The target is an AFP-like domain-containing protein from Bacteroidales.

Target sequence: MVFHAVTMYPVPNDLVNLRVLTTLKNELGTLVGYSSHDKGVVIPAAAVALGACVIEKHFTIDRTMIGPDHIASVEPRGMELTKRYSSVVWQSLGSAERELNENEKAARIKYGVSVTSKRNIPAGKIIEEDDIMVKCPGGGISPVKYWDLFGKKATKDIAVDKTIYDGDIA

Starting nanobody, numbered sequentially along the chain: QLQLVESGGGLVQAGGSMRLSCAASGFIFNALTGWHRQAPGKQRELVAKIIDDQTYYDDSVKGRFTISRDNTKNTVYLQMNSLKVEDTAVYYCAALQLEGQELISYWGQGTQVTVSS

The two are predicted to dock like this:
Amino acid sequence: MVFHAVTMYPVPNDLVNLRVLTTLKNELGTLVGYSSHDKGVVIPAAAVALGACVIEKHFTIDRTMIGPDHIASVEPRGMELTKRYSSVVWQSLGSAERELNENEKAARIKYGVSVTSKRNIPAGKIIEEDDIMVKCPGGGISPVKYWDLFGKKATKDIAVDKTIYDGDIA
Amino acid sequence: QLQLVESGGGLVQAGGSMRLSCAASGFIFNALTGWHRQAPGKQRELVAKIIDDQTYYDDSVKGRFTISRDNTKNTVYLQMNSLKVEDTAVYYCAALQLEGQELISYWGQGTQVTVSS
Repeated sequence: MVFHAVTMYPVPNDLVNLRVLTTLKNELGTLVGYSSHDKGVVIPAAAVALGACVIEKHFTIDRTMIGPDHIASVEPRGMELTKRYSSVVWQSLGSAERELNENEKAARIKYGVSVTSKRNIPAGKIIEEDDIMVKCPGGGISPVKYWDLFGKKATKDIAVDKTIYDGDIA
Repeated sequence: QLQLVESGGGLVQAGGSMRLSCAASGFIFNALTGWHRQAPGKQRELVAKIIDDQTYYDDSVKGRFTISRDNTKNTVYLQMNSLKVEDTAVYYCAALQLEGQELISYWGQGTQVTVSS
């Protein structure tokens, strides 16, 4: 494992260079960590998003006698938030491969697809299952109405593979 | 391949009640599911459908029939109350399920409901 750290206490935000995490991960092919010498709780969470699997953070409970007041440290609240936000970011990373969840599938059915002609449909033809299908894109008759269309009549000639709109079937 | 199996049909007196069940062999949450019926010599007609928490009913059954689902059992129900002789039909469960970029239709084998006077 390799850590990115800046040996300044505290480090200014514009000297943190979080992109070094990406470089280390890509070039070394090893686990990377971030040693936080910045102030606050935001930069450690961003480091997790850039591939850091470990966050090291110094904290001070009462060390005014030992060093200058500029020591980069967090109070107990700041440590708690760092842990919480890093954990939330880690959980949210997920997969680079996008799959629809069940709510997205329901929305796709309602809005993302339309009733479409499966073959040529002459004007006046009574619609049957072999005449229509459902596919992308949306904007035509919703598939929620798919079963309602059987037994209804085409109001005009409809070529194959055409999105069907309200008024095309009555 | 999704399989749908209806149960709960049979003989009932007019004014009676009956509940149909449709057990799915796979996950049907968020599919468009519903019940159709076909009386002798007539075309199959939509009775009720459900997607998400939204339900739709044919006017002839509105207020008498209720469609519902149990996602833990992958089962869709049709509760039929105040049954009339004209409700006599074979009742089919159907689902329209997203597979890839298109919706595929699945149908059950049907269950007979007979309402006697």

All structures and changes in binding described here are computed from predicted interfaces, not measured.

Step 1 makes Gly34→Leu and Tyr56→Met in the starting nanobody. Gly34, in CDR1, only grazes target Trp147, while Tyr56, in CDR2, rests against target Val144. The variant is expected to be a weaker binder, so the starting design remains the running best. No reliable placement on the target emerges. Leucine may crowd the space beside Trp147, but its effect cannot be separated from that of the methionine.

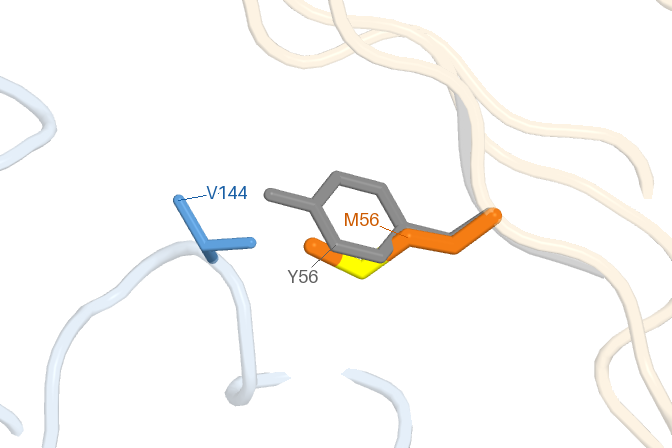
Tyr56→Met beside target Val144, overlaid on the earlier pose, with the old side chain gray, the new one orange and the target blue. In every panel, a dashed line is a polar contact in that particular model; the text follows the consensus of the predictions, so the two can differ.

Step 2 pairs Ile51→Leu with Ser105→Gln. Ile51, in CDR2, lies against target Ile109 and Lys110, and Ser105, in CDR3, scarcely reaches target Glu129 and Tyr146. A stronger binder is expected, and both mutations are carried forward. Leu51 keeps the same partners, while Gln105 forms a hydrogen bond to target Trp147. The longer polar side chain plausibly spans a gap that serine cannot, though leucine's shape may also help.

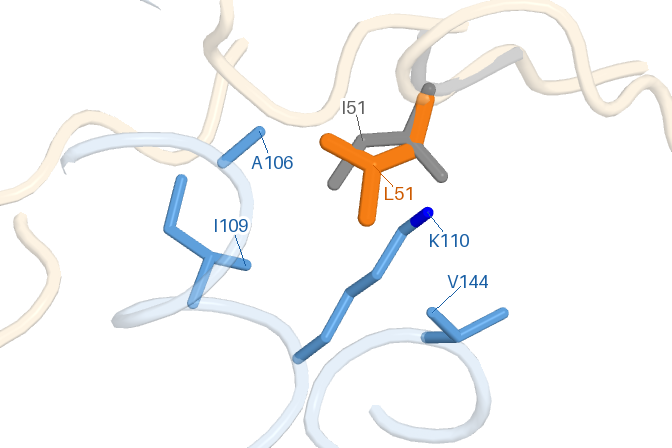
Ile51→Leu with target Ala106, Ile109, Lys110 and Val144.

Step 3 introduces Ile28→Asn, Ala95→Val and Leu103→Tyr. Ile28 and Ala95 lightly touch target Glu102 and Trp147, respectively. Leu103, in CDR3, nestles among target Ile109, Val113, Val134 and Pro143, and shares a backbone hydrogen bond with Val134. This design is expected to be a weaker binder and is set aside. Tyr103 loses the backbone bond and Pro143, and binder Leu96 leaves target Trp147. The bulky ring may displace the loop, a cost that new hydrogen bonds to target Glu129 apparently do not repay.

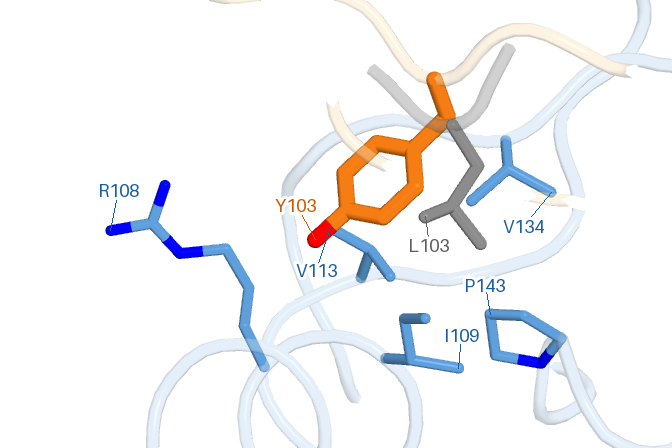
Leu103→Tyr among target Ile109, Val113, Val134 and Pro143.

In step 4, Asp52→Phe replaces a CDR2 salt bridge partner of target Lys110, and Leu103→Phe revisits the nonpolar patch around target Val134. Again the expectation is a weaker binder, and neither mutation is kept. Phe52 touches target Ala106 and Lys110 but cannot pair with a charge. Phe103 loses the same contacts as tyrosine, which suggests trouble with the ring itself, although the missing salt bridge could matter as much.

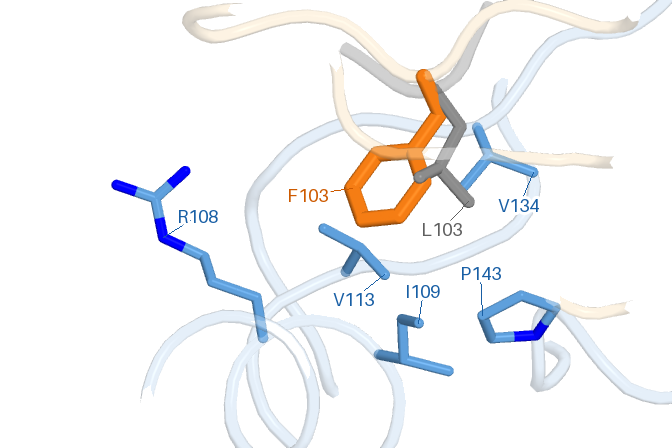
Leu103→Phe among target Ile109, Val113, Val134 and Pro143.

Step 5 makes Asn30→Lys and Glu102→Met in the binder. Asn30, in CDR1, forms hydrogen bonds to the side chain and backbone of target Glu102; the binder's own Glu102, in CDR3, leans on target Lys135. Predicted binding is about the same, and the running best stands. Lys30 trades the hydrogen bonds for contact with target Ala106, and Met102 still meets Lys135. Neither original side chain seems essential here, unless the two effects cancel.

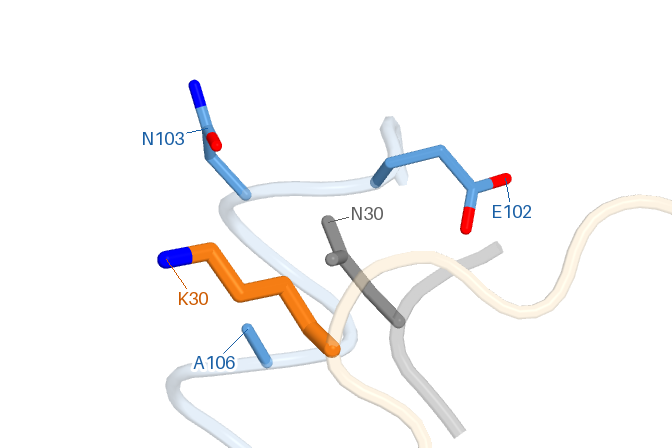
Asn30→Lys near target Glu102, Asn103 and Ala106.

Step 6 combines Leu32→Met, Gly34→Tyr and Gln105→Met. All three original residues border target Trp147: Leu32 presses against it from CDR1, Gly34 brushes it, and Gln105 supplies a hydrogen bond. The result is expected to be a far weaker binder and is discarded. Its position on the target is too uncertain to assign contacts. Adding bulk around the tryptophan while removing its polar partner is a plausible cause.

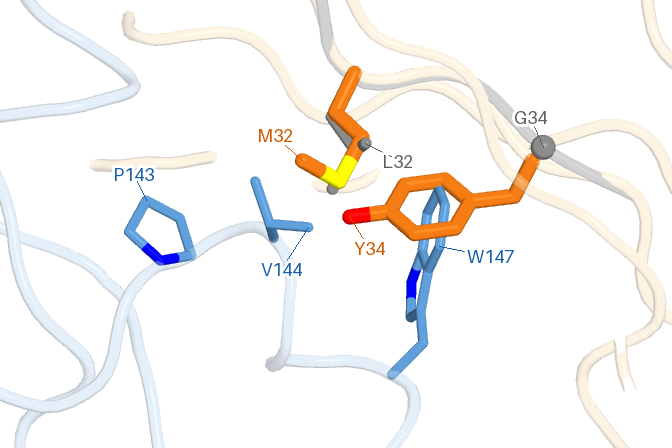
Leu32→Met and Gly34→Tyr, overlaid on the earlier pose, with target Pro143, Val144 and Trp147.

Step 7 repeats Asn30→Lys, at the contact with target Glu102, and adds Lys49→Gly in CDR2. Lys49 lies along target Trp147, donates a hydrogen bond to the backbone of target Val144 and forms a salt bridge with target Asp148. A much weaker binder is expected, leaving the running best unchanged. No dependable complex is predicted. Because Lys30 is tolerated in step 5, suspicion falls on glycine, which has no side chain to take over any of these roles.

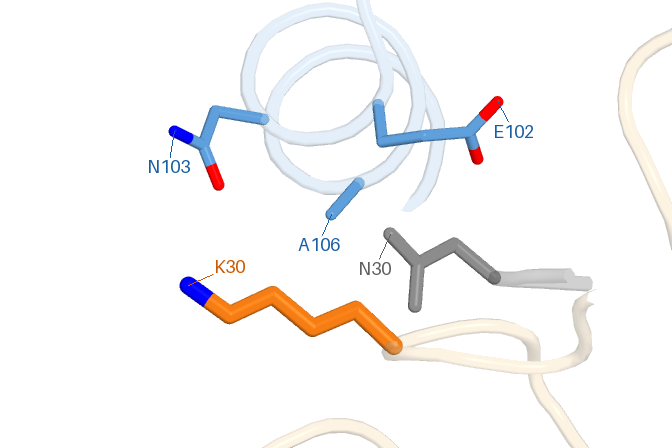
Asn30→Lys with target Glu102, Asn103 and Ala106.

Step 8 alters CDR3 with Ala94→Gly, Leu96→Ala and Leu103→Asp. Ala94 contacts target Trp147, Leu96 covers target Tyr146 and Trp147, and Leu103 occupies the patch around target Val134. This variant is expected to be a far weaker binder and is dropped. It cannot be placed with confidence. Two mutations strip carbon from around the tryptophan and the third brings a charge to a nonpolar surface, so lost hydrophobic burial is the likely explanation.

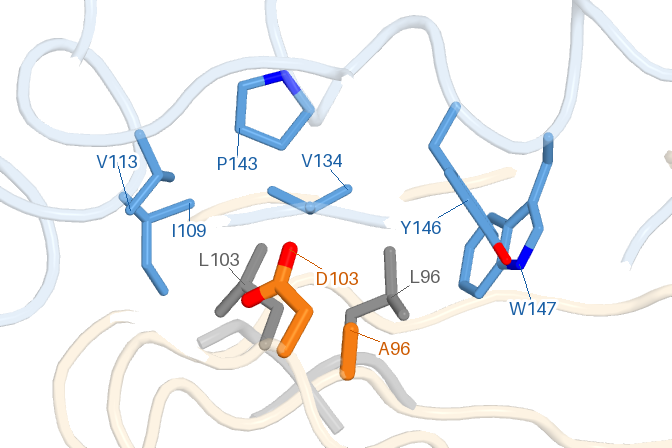
Leu103→Asp and Leu96→Ala, overlaid on the earlier pose, with target Ile109, Val134, Tyr146 and Trp147.

Step 9 brings in Phe29→Glu and Asp52→Glu. Phe29, in CDR1, makes only glancing contact with target Glu102, whereas Asp52 pairs with target Lys110. The design is expected to be a stronger binder and becomes the running best. Glu52 keeps the salt bridge and now also lies against the lysine, perhaps thanks to its extra methylene group. Glu29 has no persistent partner, but nearby binder Phe27 gains contact with target Glu102, so either mutation may contribute.

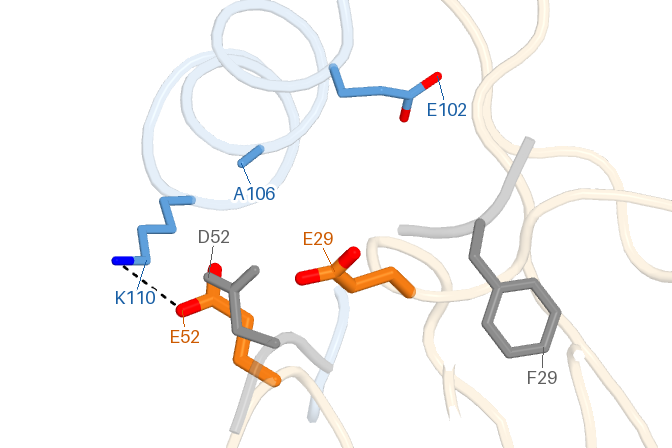
Asp52→Glu and Phe29→Glu with target Glu102, Ala106 and Lys110.

Step 10 tests Lys49→His, Gln101→Leu and Gln105→Tyr. Lys49 engages target Val144, Trp147 and Asp148; Gln101, in CDR3, pairs backbone to backbone with target Cys136; and Gln105 bonds to target Glu129 and Trp147. The prediction is a far weaker binder, and none is retained. No trustworthy pose is available. Histidine, shorter than lysine and mostly neutral, probably cannot sustain the salt bridge, though the other mutations may share the blame.

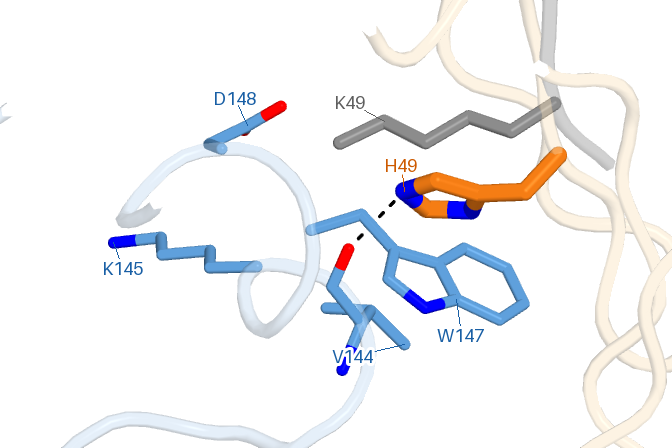
Lys49→His near target Val144, Trp147 and Asp148.

Step 11 shortens two CDR3 residues with Leu98→Val and Gln101→Gly. Leu98 rests on Lys105, Arg108 and Ile109 of a target helix, and Gln101 holds target Cys136. A weaker binder is expected, so the running best stays. Val98 shifts toward target Val113 and Pro143, while Gly101 loses both the packing and the backbone bond with Cys136. Glycine can form that bond in principle, but its flexibility may loosen the loop.

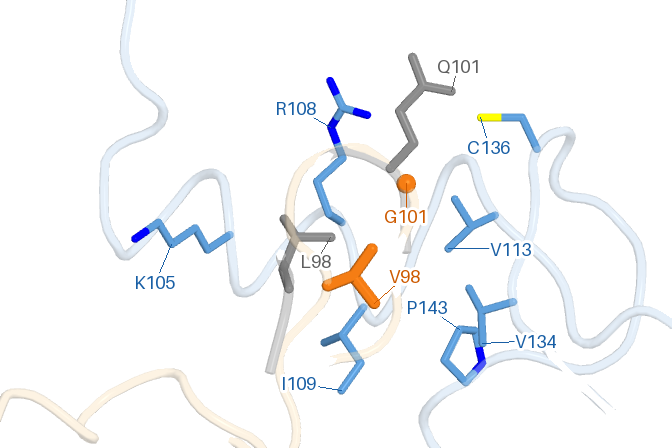
Leu98→Val and Gln101→Gly with target Arg108, Ile109, Val113, Cys136 and Pro143.

Step 12 consists of Leu32→Asn, Thr33→Ala and Leu103→Arg. Leu32 sits against target Val144 and Trp147, Thr33 skims that tryptophan, and Leu103 contacts target Val113 and Val134. The variant is expected to be a much weaker binder and goes no further. It finds no convincing bound arrangement. Both leucines face nonpolar surfaces, where polar replacements would presumably shed water without finding compensating partners.

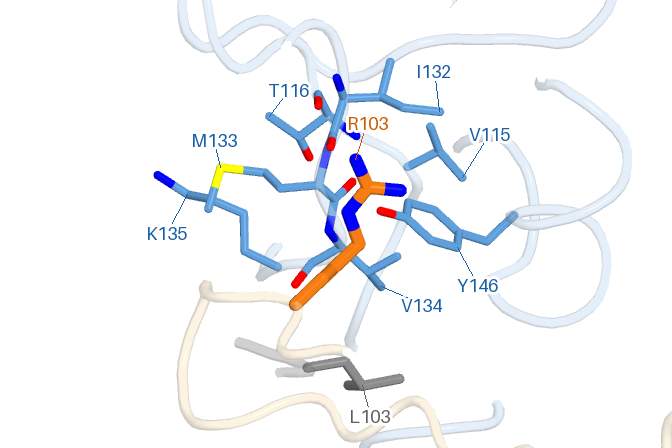
Leu103→Arg, overlaid on the earlier pose, near target Val134, Lys135 and Tyr146.

Step 13 applies Asn30→Gly, Tyr56→Asp and Leu98→Val. Asn30 bonds to target Glu102 and touches target Ala106, Tyr56 meets target Val144, and Leu98 lies on the target helix around Arg108. Together they are expected to give a stronger binder, and all three enter the running best. Gly30 uses its backbone to bond to target Glu102 and Ala106, and the backbone of binder Glu29 also reaches that glutamate. Removing a side chain may let CDR1 settle closer to the helix. Asp56 sits near the like charge of target Asp148, which does not explain a gain. Val98 now appears in both a rejected and an accepted design, so its own effect remains unclear.

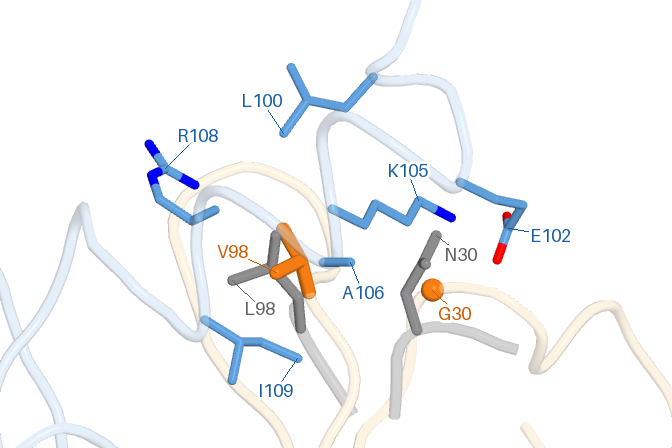
Leu98→Val and Asn30→Gly with target Glu102, Lys105, Ala106 and Arg108.

Step 14 makes Phe27→Tyr and Leu103→Tyr. Phe27, in CDR1, touches target Glu102, and Leu103 now contacts target Ile109, Val134 and Pro143. The pair is expected to yield a weaker binder and is rejected. Tyr27 keeps its contact, and Tyr103 adds a hydrogen bond to the backbone of target Arg108. Yet binder Leu96 comes away from target Trp147, as in steps 3 and 4, which supports the idea that a ring at 103 disturbs packing elsewhere in CDR3.

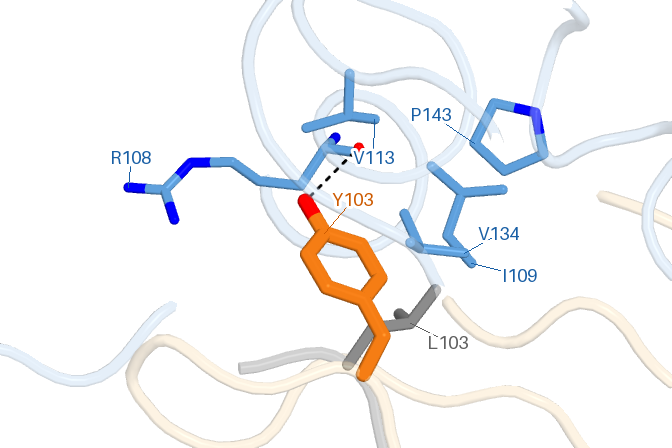
Leu103→Tyr with target Arg108, Ile109, Val113 and Val134.

In step 15, the mutations are Leu32→Tyr and Leu51→Lys. Leu32 adjoins target Val144 and Trp147, and Leu51 spans target Ala106, Ile109 and Lys110. A far weaker binder is expected, and both leucines stay. The modelled complex is too uncertain to interpret. Tyrosine may be too large for its site, and lysine would bring a positive charge close to target Lys110.

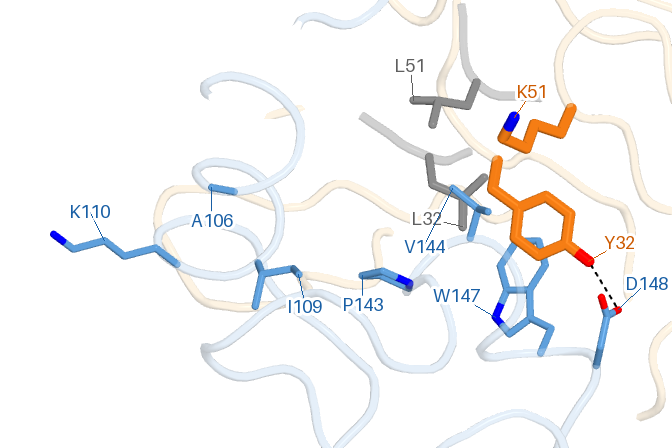
Leu32→Tyr and Leu51→Lys with target Ile109, Lys110, Val144 and Trp147.

Step 16 enlarges two CDR1 residues through Gly30→Lys and Thr33→Phe. Gly30 makes backbone bonds to target Glu102 and Ala106, while Thr33 hardly meets target Trp147. This design is expected to be a much weaker binder and is not adopted. Lys30 touches the same residues without the bonds, binder Glu29 lets go of target Glu102, and binder Lys49 slips off Trp147. Lysine is tolerated in place of asparagine in step 5, so the cost here may reflect losing glycine's close fit, adding the bulk of Phe33, or both.

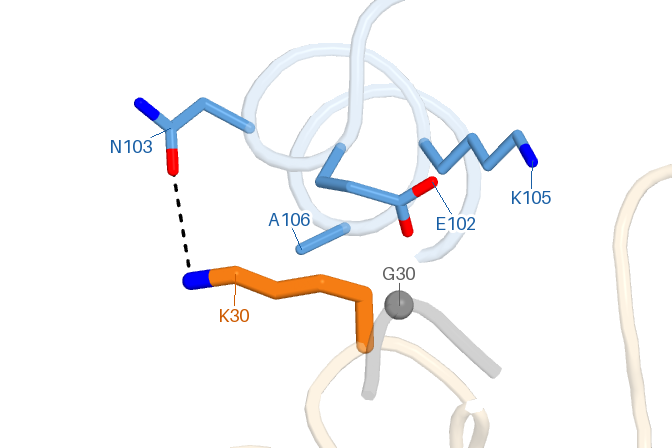
Gly30→Lys beside target Glu102, Asn103, Lys105 and Ala106.

Step 17 joins Ala31→Met in CDR1 with Gln97→Glu in CDR3. Ala31 just reaches target Glu102 and Ile109, and Gln97 has no consistent target contact. The variant is expected to be a stronger binder and takes over as the running best. Both new residues merely graze target Ile109, and Glu97 also brushes target Lys105, whose opposite charge may attract it. Binder Val98 gains target Val113 and Pro143, but CDR1 loses hydrogen bonds to target Glu102, so the contacts do not clearly explain the improvement.

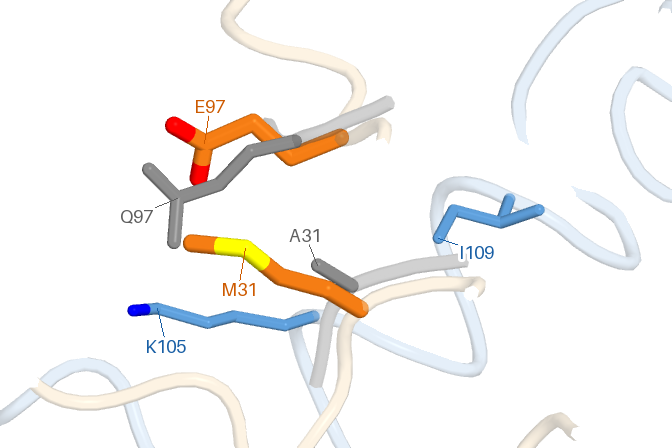
Ala31→Met and Gln97→Glu near target Lys105 and Ile109.

Step 18 tries Lys49→Asp, Glu99→Ile and Gln105→Leu. Lys49 still engages target Val144, Trp147 and Asp148; Glu99, in CDR3, skims target Arg108; and Gln105 bonds to target Glu129 and Trp147. A far weaker binder is expected, and the running best is unchanged. Asp49 and Leu105 both touch Trp147, but the salt bridge and hydrogen bonds at these positions disappear, and Ile99 finds no steady partner. Packing alone appears insufficient here, and Asp49 may also be repelled by Asp148.

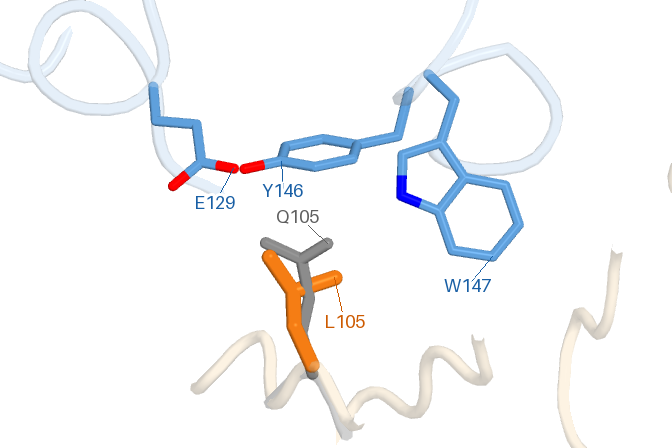
Gln105→Leu with target Glu129, Tyr146 and Trp147.

The best design overall comes from step 17 and carries Phe29→Glu, Asn30→Gly, Ala31→Met, Ile51→Leu, Asp52→Glu, Tyr56→Asp, Gln97→Glu, Leu98→Val and Ser105→Gln. It is expected to be a far stronger binder than the starting nanobody, and its interface is predicted with moderate confidence.

Final sequence: QLQLVESGGGLVQAGGSMRLSCAASGFIEGMLTGWHRQAPGKQRELVAKILEDQTDYDDSVKGRFTISRDNTKNTVYLQMNSLKVEDTAVYYCAALEVEGQELIQYWGQGTQVTVSS

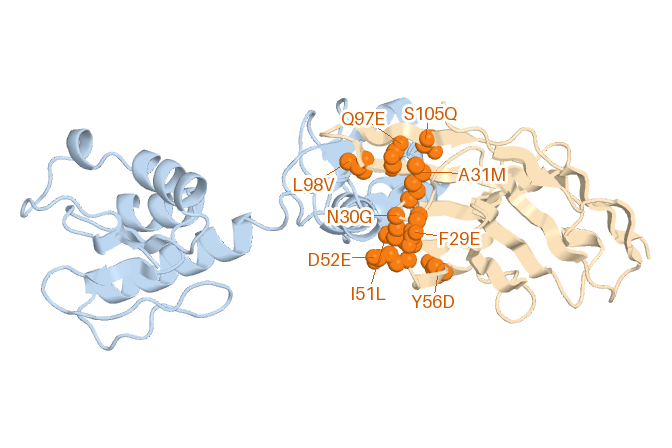
The whole final complex, with the target pale blue, the binder pale orange and side chains that differ from the start as orange spheres.

The predictions favor a binder that encloses target Trp147 with Leu32, Ala94, Leu96 and the framework residues His36 and Leu46. Two long polar side chains on the binder complete this site: Lys49, reaching target Asp148 and the Val144 backbone, and Gln105, bonding to target Glu129 and Trp147. Along the target helix from Glu102 to Lys110, the favored binder has glycine at 30 for a close backbone approach, leucine at 51 for packing and glutamate at 52 for the salt bridge. In CDR3, aliphatic Val98 and Leu103 cover the target's nonpolar surface around Val113, Val134 and Pro143, while Gln101 meets target Cys136.

The predictions disfavor designs that replace binder Lys49 or Leu32, put rings or charges at 103, add bulk at 33 or 34, place a positive charge at 51, or exchange Gln105 for a hydrophobic or aromatic residue. Because every step changes several residues at once, the best-supported lessons are those that recur across combinations, especially keeping lysine at 49 and leucine at 103.